# Reading nanobody changes against a universal stress protein

Target, a universal stress protein: MAGKPQTVIAGIDGSEESGNALRWAAEYVQRVGGIVHAITVWSQPVQFGYRLPTPDAELETRARNSLETITEPVKAAYPDVDIRPRLVRGQIIDEFVGLTEQADLLVLGNKGHGAFTGMMVGSVALKLVHHAKCPVLVVR

Starting nanobody, numbered sequentially along its chain: QLQLVESGGGLVQAGGSMRLSCAASGTFSVHITGWHRQAPGKQRELVAKINSGSTYYDDSVKGRFTISRDNTKNTVYLQMNSLKVEDTAVYYCAAFTLRDFAGDYWGQGTQVTVSS

This is the structural model for those sequences.
Amino acid sequence: MAGKPQTVIAGIDGSEESGNALRWAAEYVQRVGGIVHAITVWSQPVQFGYRLPTPDAELETRARNSLETITEPVKAAYPDVDIRPRLVRGQIIDEFVGLTEQADLLVLGNKGHGAFTGMMVGSVALKLVHHAKCPVLVVR
Amino acid sequence: QLQLVESGGGLVQAGGSMRLSCAASGTFSVHITGWHRQAPGKQRELVAKINSGSTYYDDSVKGRFTISRDNTKNTVYLQMNSLKVEDTAVYYCAAFTLRDFAGDYWGQGTQVTVSS
Repeated sequence: MAGKPQTVIAGIDGSEESGNALRWAAEYVQRVGGIVHAITVWSQPVQFGYRLPTPDAELETRARNSLETITEPVKAAYPDVDIRPRLVRGQIIDEFVGLTEQADLLVLGNKGHGAFTGMMVGSVALKLVHHAKCPVLVVR
Repeated sequence: QLQLVESGGGLVQAGGSMRLSCAASGTFSVHITGWHRQAPGKQRELVAKINSGSTYYDDSVKGRFTISRDNTKNTVYLQMNSLKVEDTAVYYCAAFTLRDFAGDYWGQGTQVTVSS
């Protein structure tokens, strides 16, 4: 039985850690075949009553720029890998859970460096490990 | 292959109600994302979106339109109440798949015409 092309999601939040996750996913797909979907989820932040909401178009532009900043160097480093950036509006956990119904693997970055050193899993990653519909890999 | 079938459009008087339906055919799991519309001379715009736990509505339809999903029928609905002439458009349901032929898919569209 020949291997099925892999559908891999890399979660991108603009951090270096999410870039590491994308690189891992690209290397994996380079070996086994398939597609890497580099996905950023954005939404209106919860607002306190003394500030006007940021317009959706501005939030979308910020999210797109952040996604491109992470994905463009990786696409250049892995030109033979099909890496497809995608911007999704919604609640982060809900959107990724739904997406994992169509995926073979979800790859996420580990939380931070500095004062919070060590192998700490971020709150988003922890929730997705519990709720995803496919295997989850947290890249250190 | 993924096929999306919209139904429920037609002519309605301003102030009236209408329900659109979108069903996906085929043996593969799909993510029907919601509804867009395109009025004459305008670009297609997002009207309403649904995921597993939340909904989104364009400001122009909030409070009047309700999106819902029936997982037993793999069908997404758009209930449109208090319709206005400016709601006149072709309404498209949308879905995506991340697997073979990954991308966004559209139905053929259903005309909604709101008369004054």

All structures and binding outcomes here are computed predictions, and none has been measured.

## Round 1: L98Y

Problem: Which direction does predicted binding move with L98Y?

Solution: Sharply downward. The binder's Leu98, in CDR3, nestles against target Ile9, His37, Leu99 and Gln102, while its backbone hydrogen-bonds to His37 and Gln102. With tyrosine, no reliable complex emerges, perhaps because the larger, polar-tipped ring fits this partly hydrophobic site poorly. The starting design remains the parent sequence, the best so far, on which each round builds.

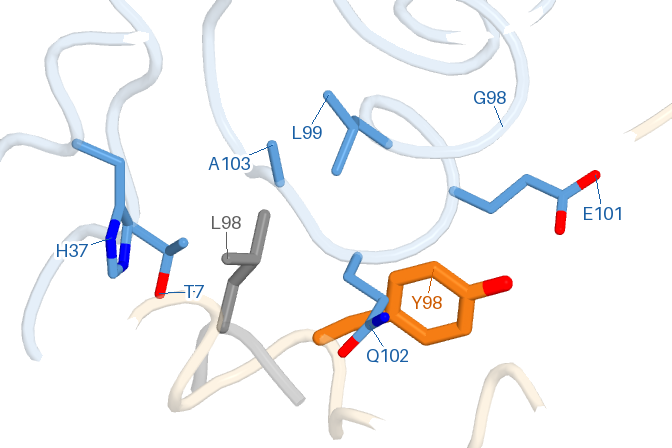
L98Y overlaid on the parent's pose near target His37, Leu99 and Gln102, with the old side chain gray, the new one orange and target residues blue. In every panel, a dashed line is a polar contact in that particular model; the text counts only contacts that most of the models share.

## Round 2: N51Q+L98S+A102H

Problem: Would N51Q+L98S+A102H likely compromise the binder's hold on the target?

Solution: Yes, severely, by prediction. In the parent sequence, Asn51 contacts target Asp94 and Glu95, and Ala102's backbone hydrogen-bonds to target Arg84. The variant cannot be placed reliably and is dropped. Losing Leu98's hydrophobic bulk is a plausible cause, though the changes are not separated.

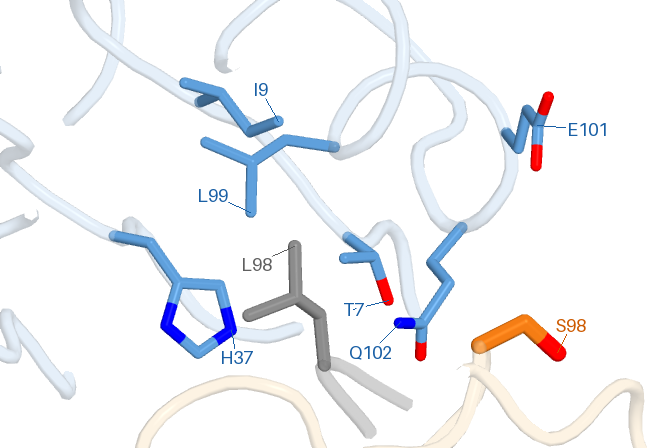
L98S overlaid on the parent's pose near target Ile9, His37 and Leu99.

## Round 3: L98K+A102D+D104Y

Problem: What verdict would you give L98K+A102D+D104Y for binding the target?

Solution: Very unfavourable; predicted binding plunges, and no convincing arrangement remains. Lysine would bring charge into the leucine's site, while tyrosine cannot keep the salt bridge from binder Asp104 to target Arg86. Any of the changes could contribute. The parent sequence stays.

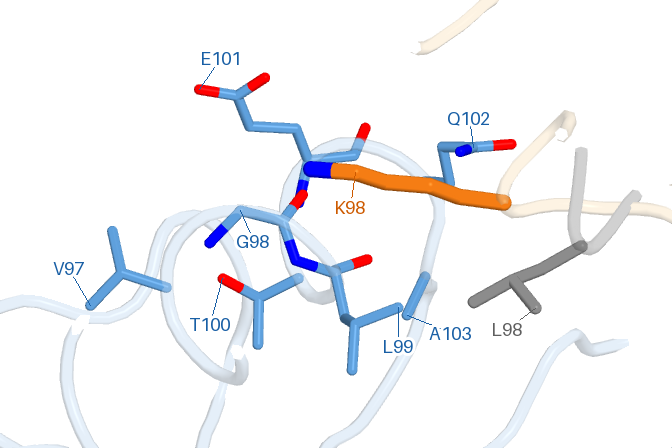
L98K overlaid on the parent's pose near target Gly98, Leu99 and Gln102.

## Round 4: G53N

Problem: Does G53N hurt binding?

Solution: No, predicted binding is essentially unchanged. The binder's Gly53, in CDR2, only grazes target Asp94, and asparagine merely brushes Asp94 and Val97, suggesting a peripheral position. Binder Phe96 loses its contact with target Arg86 at no evident cost. The change is not kept.

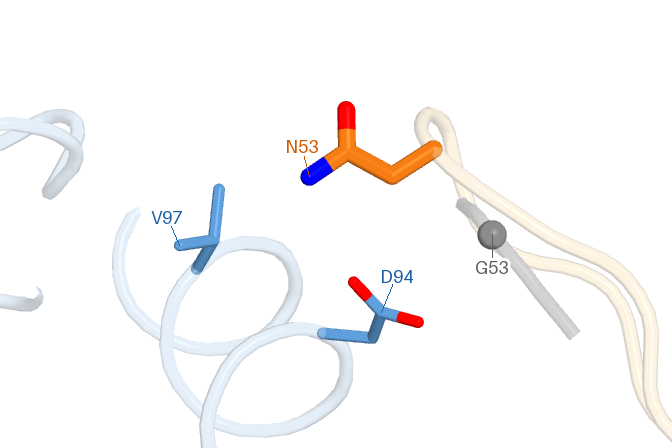
G53N beside target Asp94 and Val97.

## Round 5: F96M

Problem: Is complex formation favoured or disfavoured by F96M?

Solution: Favoured, according to the prediction. In CDR3, methionine keeps phenylalanine's contacts with target Arg86, Leu99 and Gln102 and also reaches Val88, possibly because its flexible chain adapts to the surface. The backbone of binder Gly103 gains a hydrogen bond to target Arg86, while binder Thr97 loses one to target Gln102. F96M joins the parent sequence.

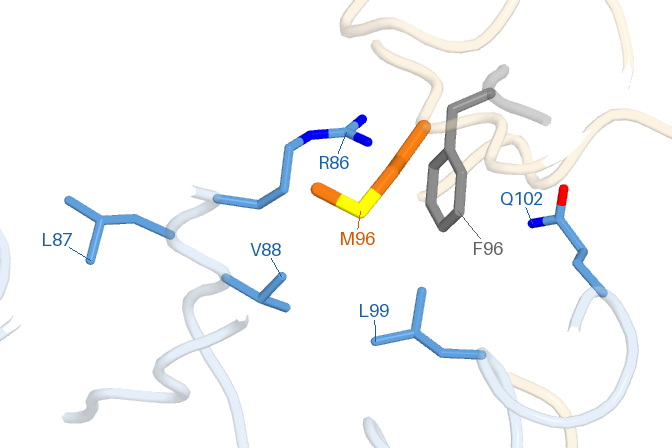
F96M among target Arg86, Val88, Leu99 and Gln102.

## Round 6: T97R+R99G+G103R

Problem: Does T97R+R99G+G103R bind more tightly or more loosely than the parent sequence?

Solution: Far more loosely, as computed. The parent's Arg99 lies against target Thr7, Gln102 and Ala103 and forms a salt bridge with target Asp104. Glycine removes that side chain, and the new arginines might be repelled by target Arg86. Without a trustworthy complex, both explanations are tentative. Nothing is carried forward.

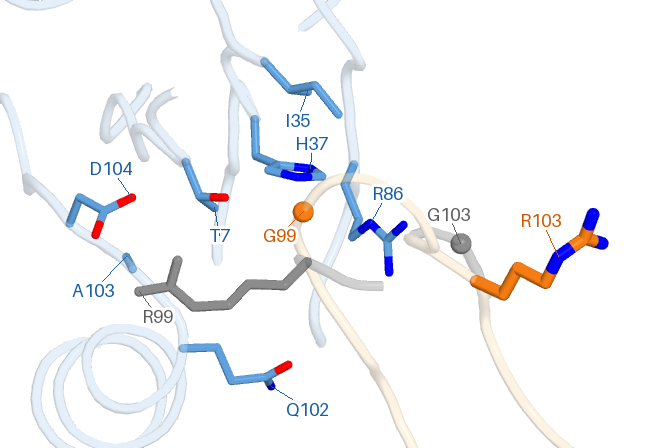
R99G+G103R near target Thr7, Arg86 and Asp104.

## Round 7: N51S+Y56S+D104G

Problem: Which way does predicted binding move with N51S+Y56S+D104G?

Solution: Steeply downward. In the parent sequence, Asn51 and Tyr56 of CDR2 hydrogen-bond to target Glu95 and Arg89 respectively, and binder Asp104 pairs with target Arg86. Serines may be too short to reach, and glycine has no charge to offer. The variant finds no dependable placement and is set aside.

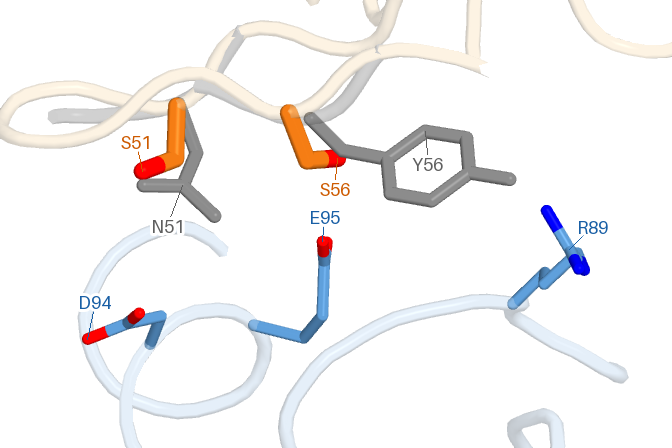
N51S+Y56S overlaid on the parent's pose near target Arg89, Asp94 and Glu95.

## Round 8: S54N+L98T

Problem: Would S54N+L98T likely compromise the binder's hold?

Solution: Yes, the expected hold is much weaker. The parent's Ser54 hydrogen-bonds to target Asp94, which asparagine might disturb. Threonine, shorter and more polar than binder Leu98, probably fills its site poorly. The variant's position is too uncertain to tell, and the parent sequence stands.

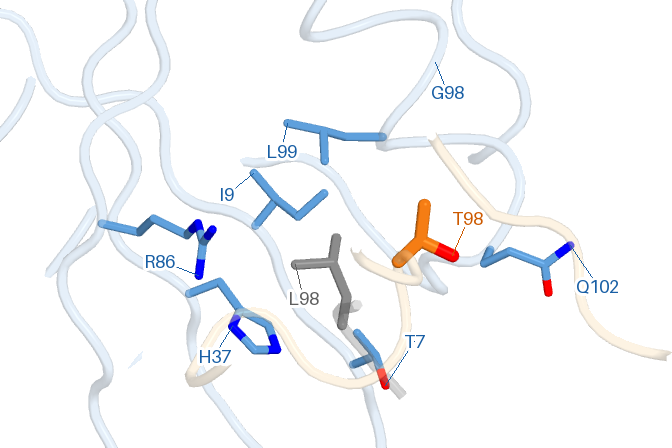
L98T among target Ile9, His37, Leu99 and Gln102.

## Round 9: I32V

Problem: What verdict does I32V earn?

Solution: Unfavourable; predicted binding goes down. The binder's Ile32, in CDR1, has no lasting target contact, and valine only skims target Leu99. Binder Thr97 regains its hydrogen bond to target Gln102, while binder Gly103 loses its bond to target Arg86. These contacts do not clearly explain the decline. The parent sequence is retained.

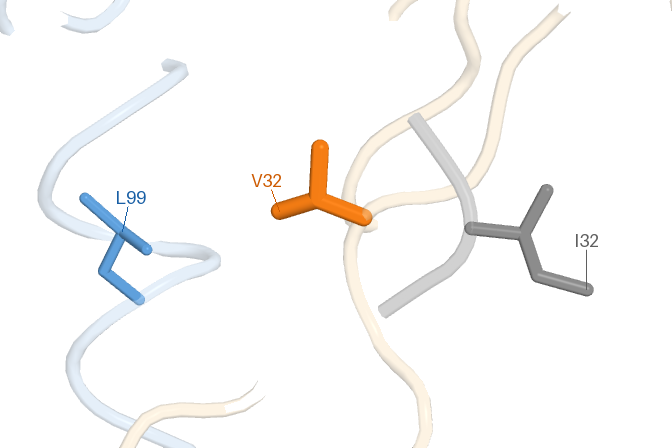
I32V beside target Leu99.

## Round 10: M96I+A102P

Problem: Does M96I+A102P hurt binding?

Solution: No, it is predicted to help. Binder Pro102 keeps alanine's backbone hydrogen bond to target Arg84 and adds packing against Ile35 and Arg84; its ring may also steady CDR3. Binder Ile96 still meets target Val88 and Leu99 but gives up Arg86. This round alone cannot divide the credit, and both changes enter the parent sequence.

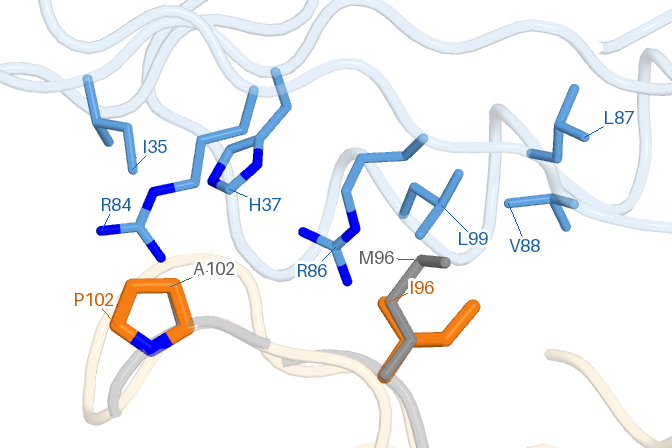
M96I+A102P among target Ile35, Arg84, Val88 and Leu99.

## Round 11: P102A

Problem: Does P102A favour or disfavour complex formation?

Solution: It strongly disfavours it, as modelled. Alanine preserves the backbone bond to target Arg84 but loses proline's packing against Ile35 and Arg84. Binder Ile96 also trades target Val88 for Arg86, and binder Asn51 settles against target Glu95. This reversal isolates proline and suggests that it drove the previous gain. Pro102 stays.

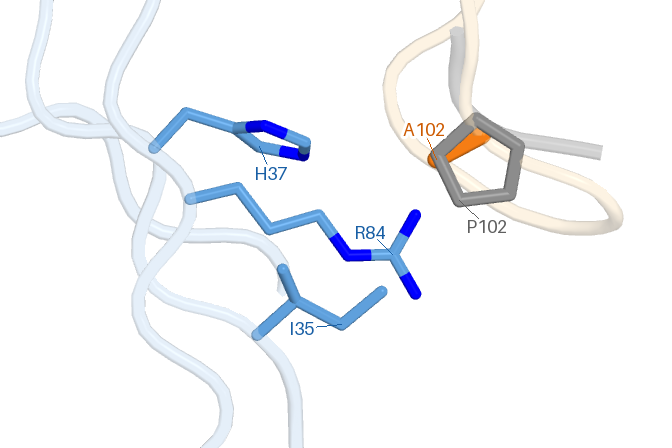
P102A beside target Ile35, His37 and Arg84.

## Round 12: S52D+T97A+L98V

Problem: Would S52D+T97A+L98V bind more tightly or more loosely than the parent sequence?

Solution: Much more loosely, the prediction says. The parent's Ser52 hydrogen-bonds to target Glu101, which could repel an aspartate. Binder Thr97 makes only glancing contacts, while valine, although hydrophobic, may lack Leu98's reach. No credible complex is available to check these ideas, and the changes are discarded.

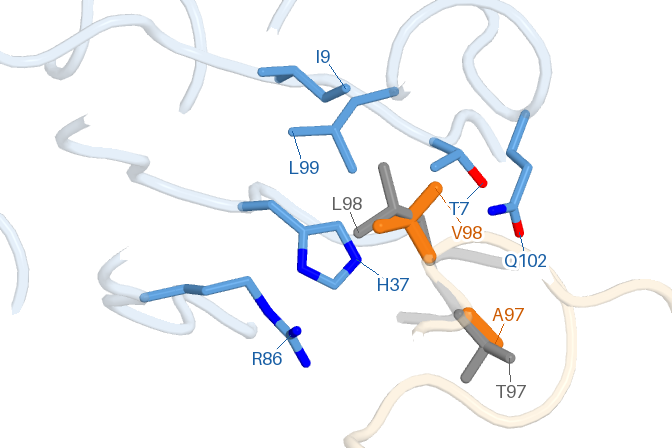
T97A+L98V near target Ile9, His37, Arg86 and Gln102.

## Round 13: H31E+T97H

Problem: In which direction does H31E+T97H move predicted binding?

Solution: Downward. Binder His31 lightly touches the target helix around Glu101, so glutamate sets like charges together. His97 gains a hydrogen bond to target Gln102, and binder Tyr56 engages target Arg89. However, binder Ser52, Ile96 and Gly103 lose contacts with target Glu101, Val88 and Arg86 respectively, and binder Asp58 nears target Asp56. Repulsion and lost contacts may outweigh the gains. Neither change is kept.

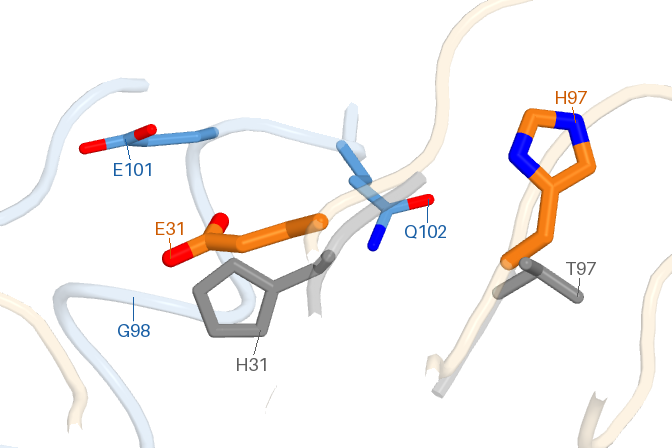
H31E+T97H beside target Gly98, Glu101 and Gln102.

## Round 14: R99Y+G103E

Problem: Is R99Y+G103E likely to compromise the binder's hold?

Solution: Yes, the computed loss is large. Tyrosine cannot reproduce binder Arg99's salt bridge to target Asp104. Binder Gly103, whose backbone bonds to target Arg86, may also need glycine's small size or flexibility. The variant has no well-defined placement, and the parent sequence continues.

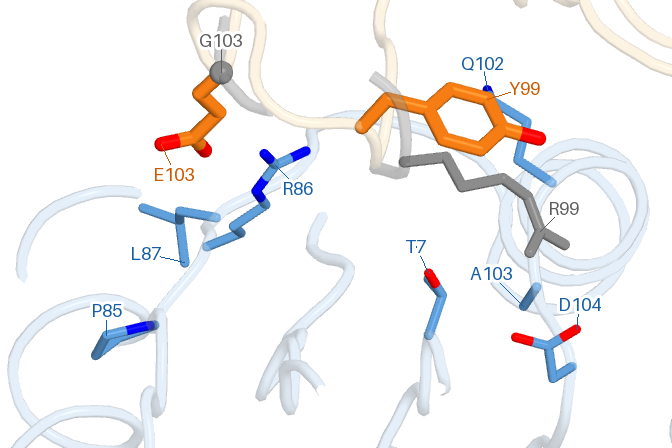
R99Y+G103E near target Thr7, Arg86 and Asp104.

## Round 15: I32V+S52G+I96F

Problem: How would you judge I32V+S52G+I96F for binding the target?

Solution: Highly favourable; predicted binding rises greatly. Binder Phe96 rests against target Arg86 and Leu99, giving up isoleucine's contacts with Val88 and Gln102. Gly52 forfeits serine's hydrogen bond to target Glu101, and Val32 only grazes the target.

Elsewhere, binder Val30 gains a backbone hydrogen bond to target Gln102, and binder Asn51 meets target Gly98 and the backbone of Glu95, while binder Ser54, Pro102 and Gly103 each shed contact. Smaller residues may let CDR1 and CDR2 settle against the target helix. Since I32V alone fared worse, context seems to matter, and no single change earns the credit. All three enter the parent sequence.

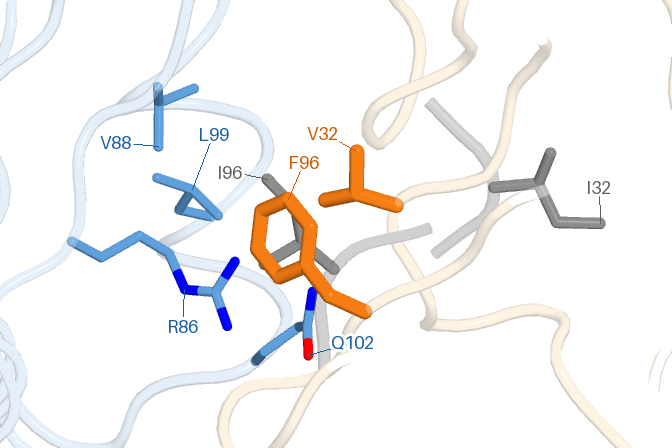
I32V+I96F among target Arg86, Val88, Leu99 and Gln102.

## Round 16: F96Q+L98A+P102D

Problem: Does F96Q+L98A+P102D hurt binding?

Solution: Yes, it is predicted to hurt badly. The parent's Phe96, Leu98 and Pro102 together cover target Ile9, Ile35, Ile39 and Leu99. Polar, small and charged replacements would probably strip away much of this hydrophobic packing. No reliable complex results, and the parent sequence stays.

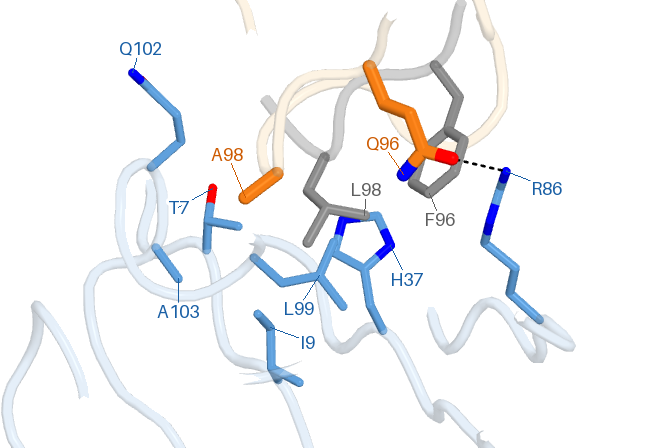
F96Q+L98A near target Ile9, His37, Arg86 and Leu99.

## The resulting design and what the target wants

The best design overall comes from round 15: QLQLVESGGGLVQAGGSMRLSCAASGTFSVHVTGWHRQAPGKQRELVAKINGGSTYYDDSVKGRFTISRDNTKNTVYLQMNSLKVEDTAVYYCAAFTLRDFPGDYWGQGTQVTVSS

It differs from the start by I32V+S52G+A102P and is predicted to bind far better, with a confidently modelled interface.

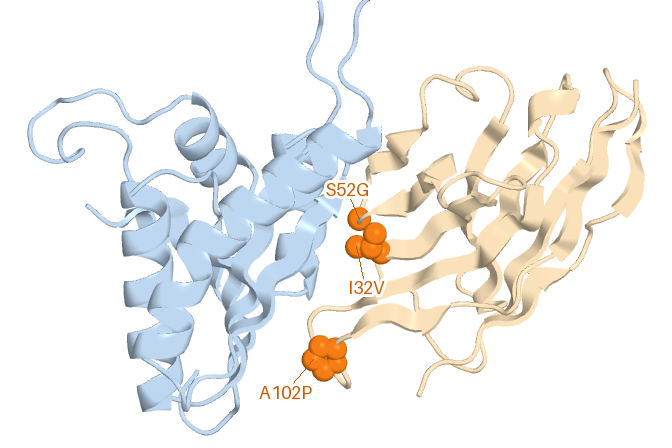
The whole final complex, with the target pale blue, the binder pale orange and the side chains of I32V+S52G+A102P as orange spheres.

The predictions favour a hydrophobic CDR3 lying across the target's strands and neighbouring helix. Binder Leu98 appears central: every variant replacing it fared far worse, although only tyrosine was tried alone. Proline at binder position 102, against target Ile35, clearly beats alanine. Position 96 suits a hydrophobic side chain against target Leu99; methionine beat phenylalanine in a direct comparison, yet the best design carries phenylalanine.

Around this core, the favoured designs pair opposite charges: binder Arg99 with target Asp104, binder Asp104 with target Arg86, and binder Lys49, never varied, with target Glu95. Binder Asn51 and Tyr56 add hydrogen bonds to target Glu95 and Arg89. None of these binder residues was changed alone, and the smaller Val32 and Gly52 are supported only in combination.

The predictions argue against shrinking, enlarging or adding polarity to binder Leu98, removing Pro102, breaking the salt bridges, or placing acidic side chains beside target Glu101.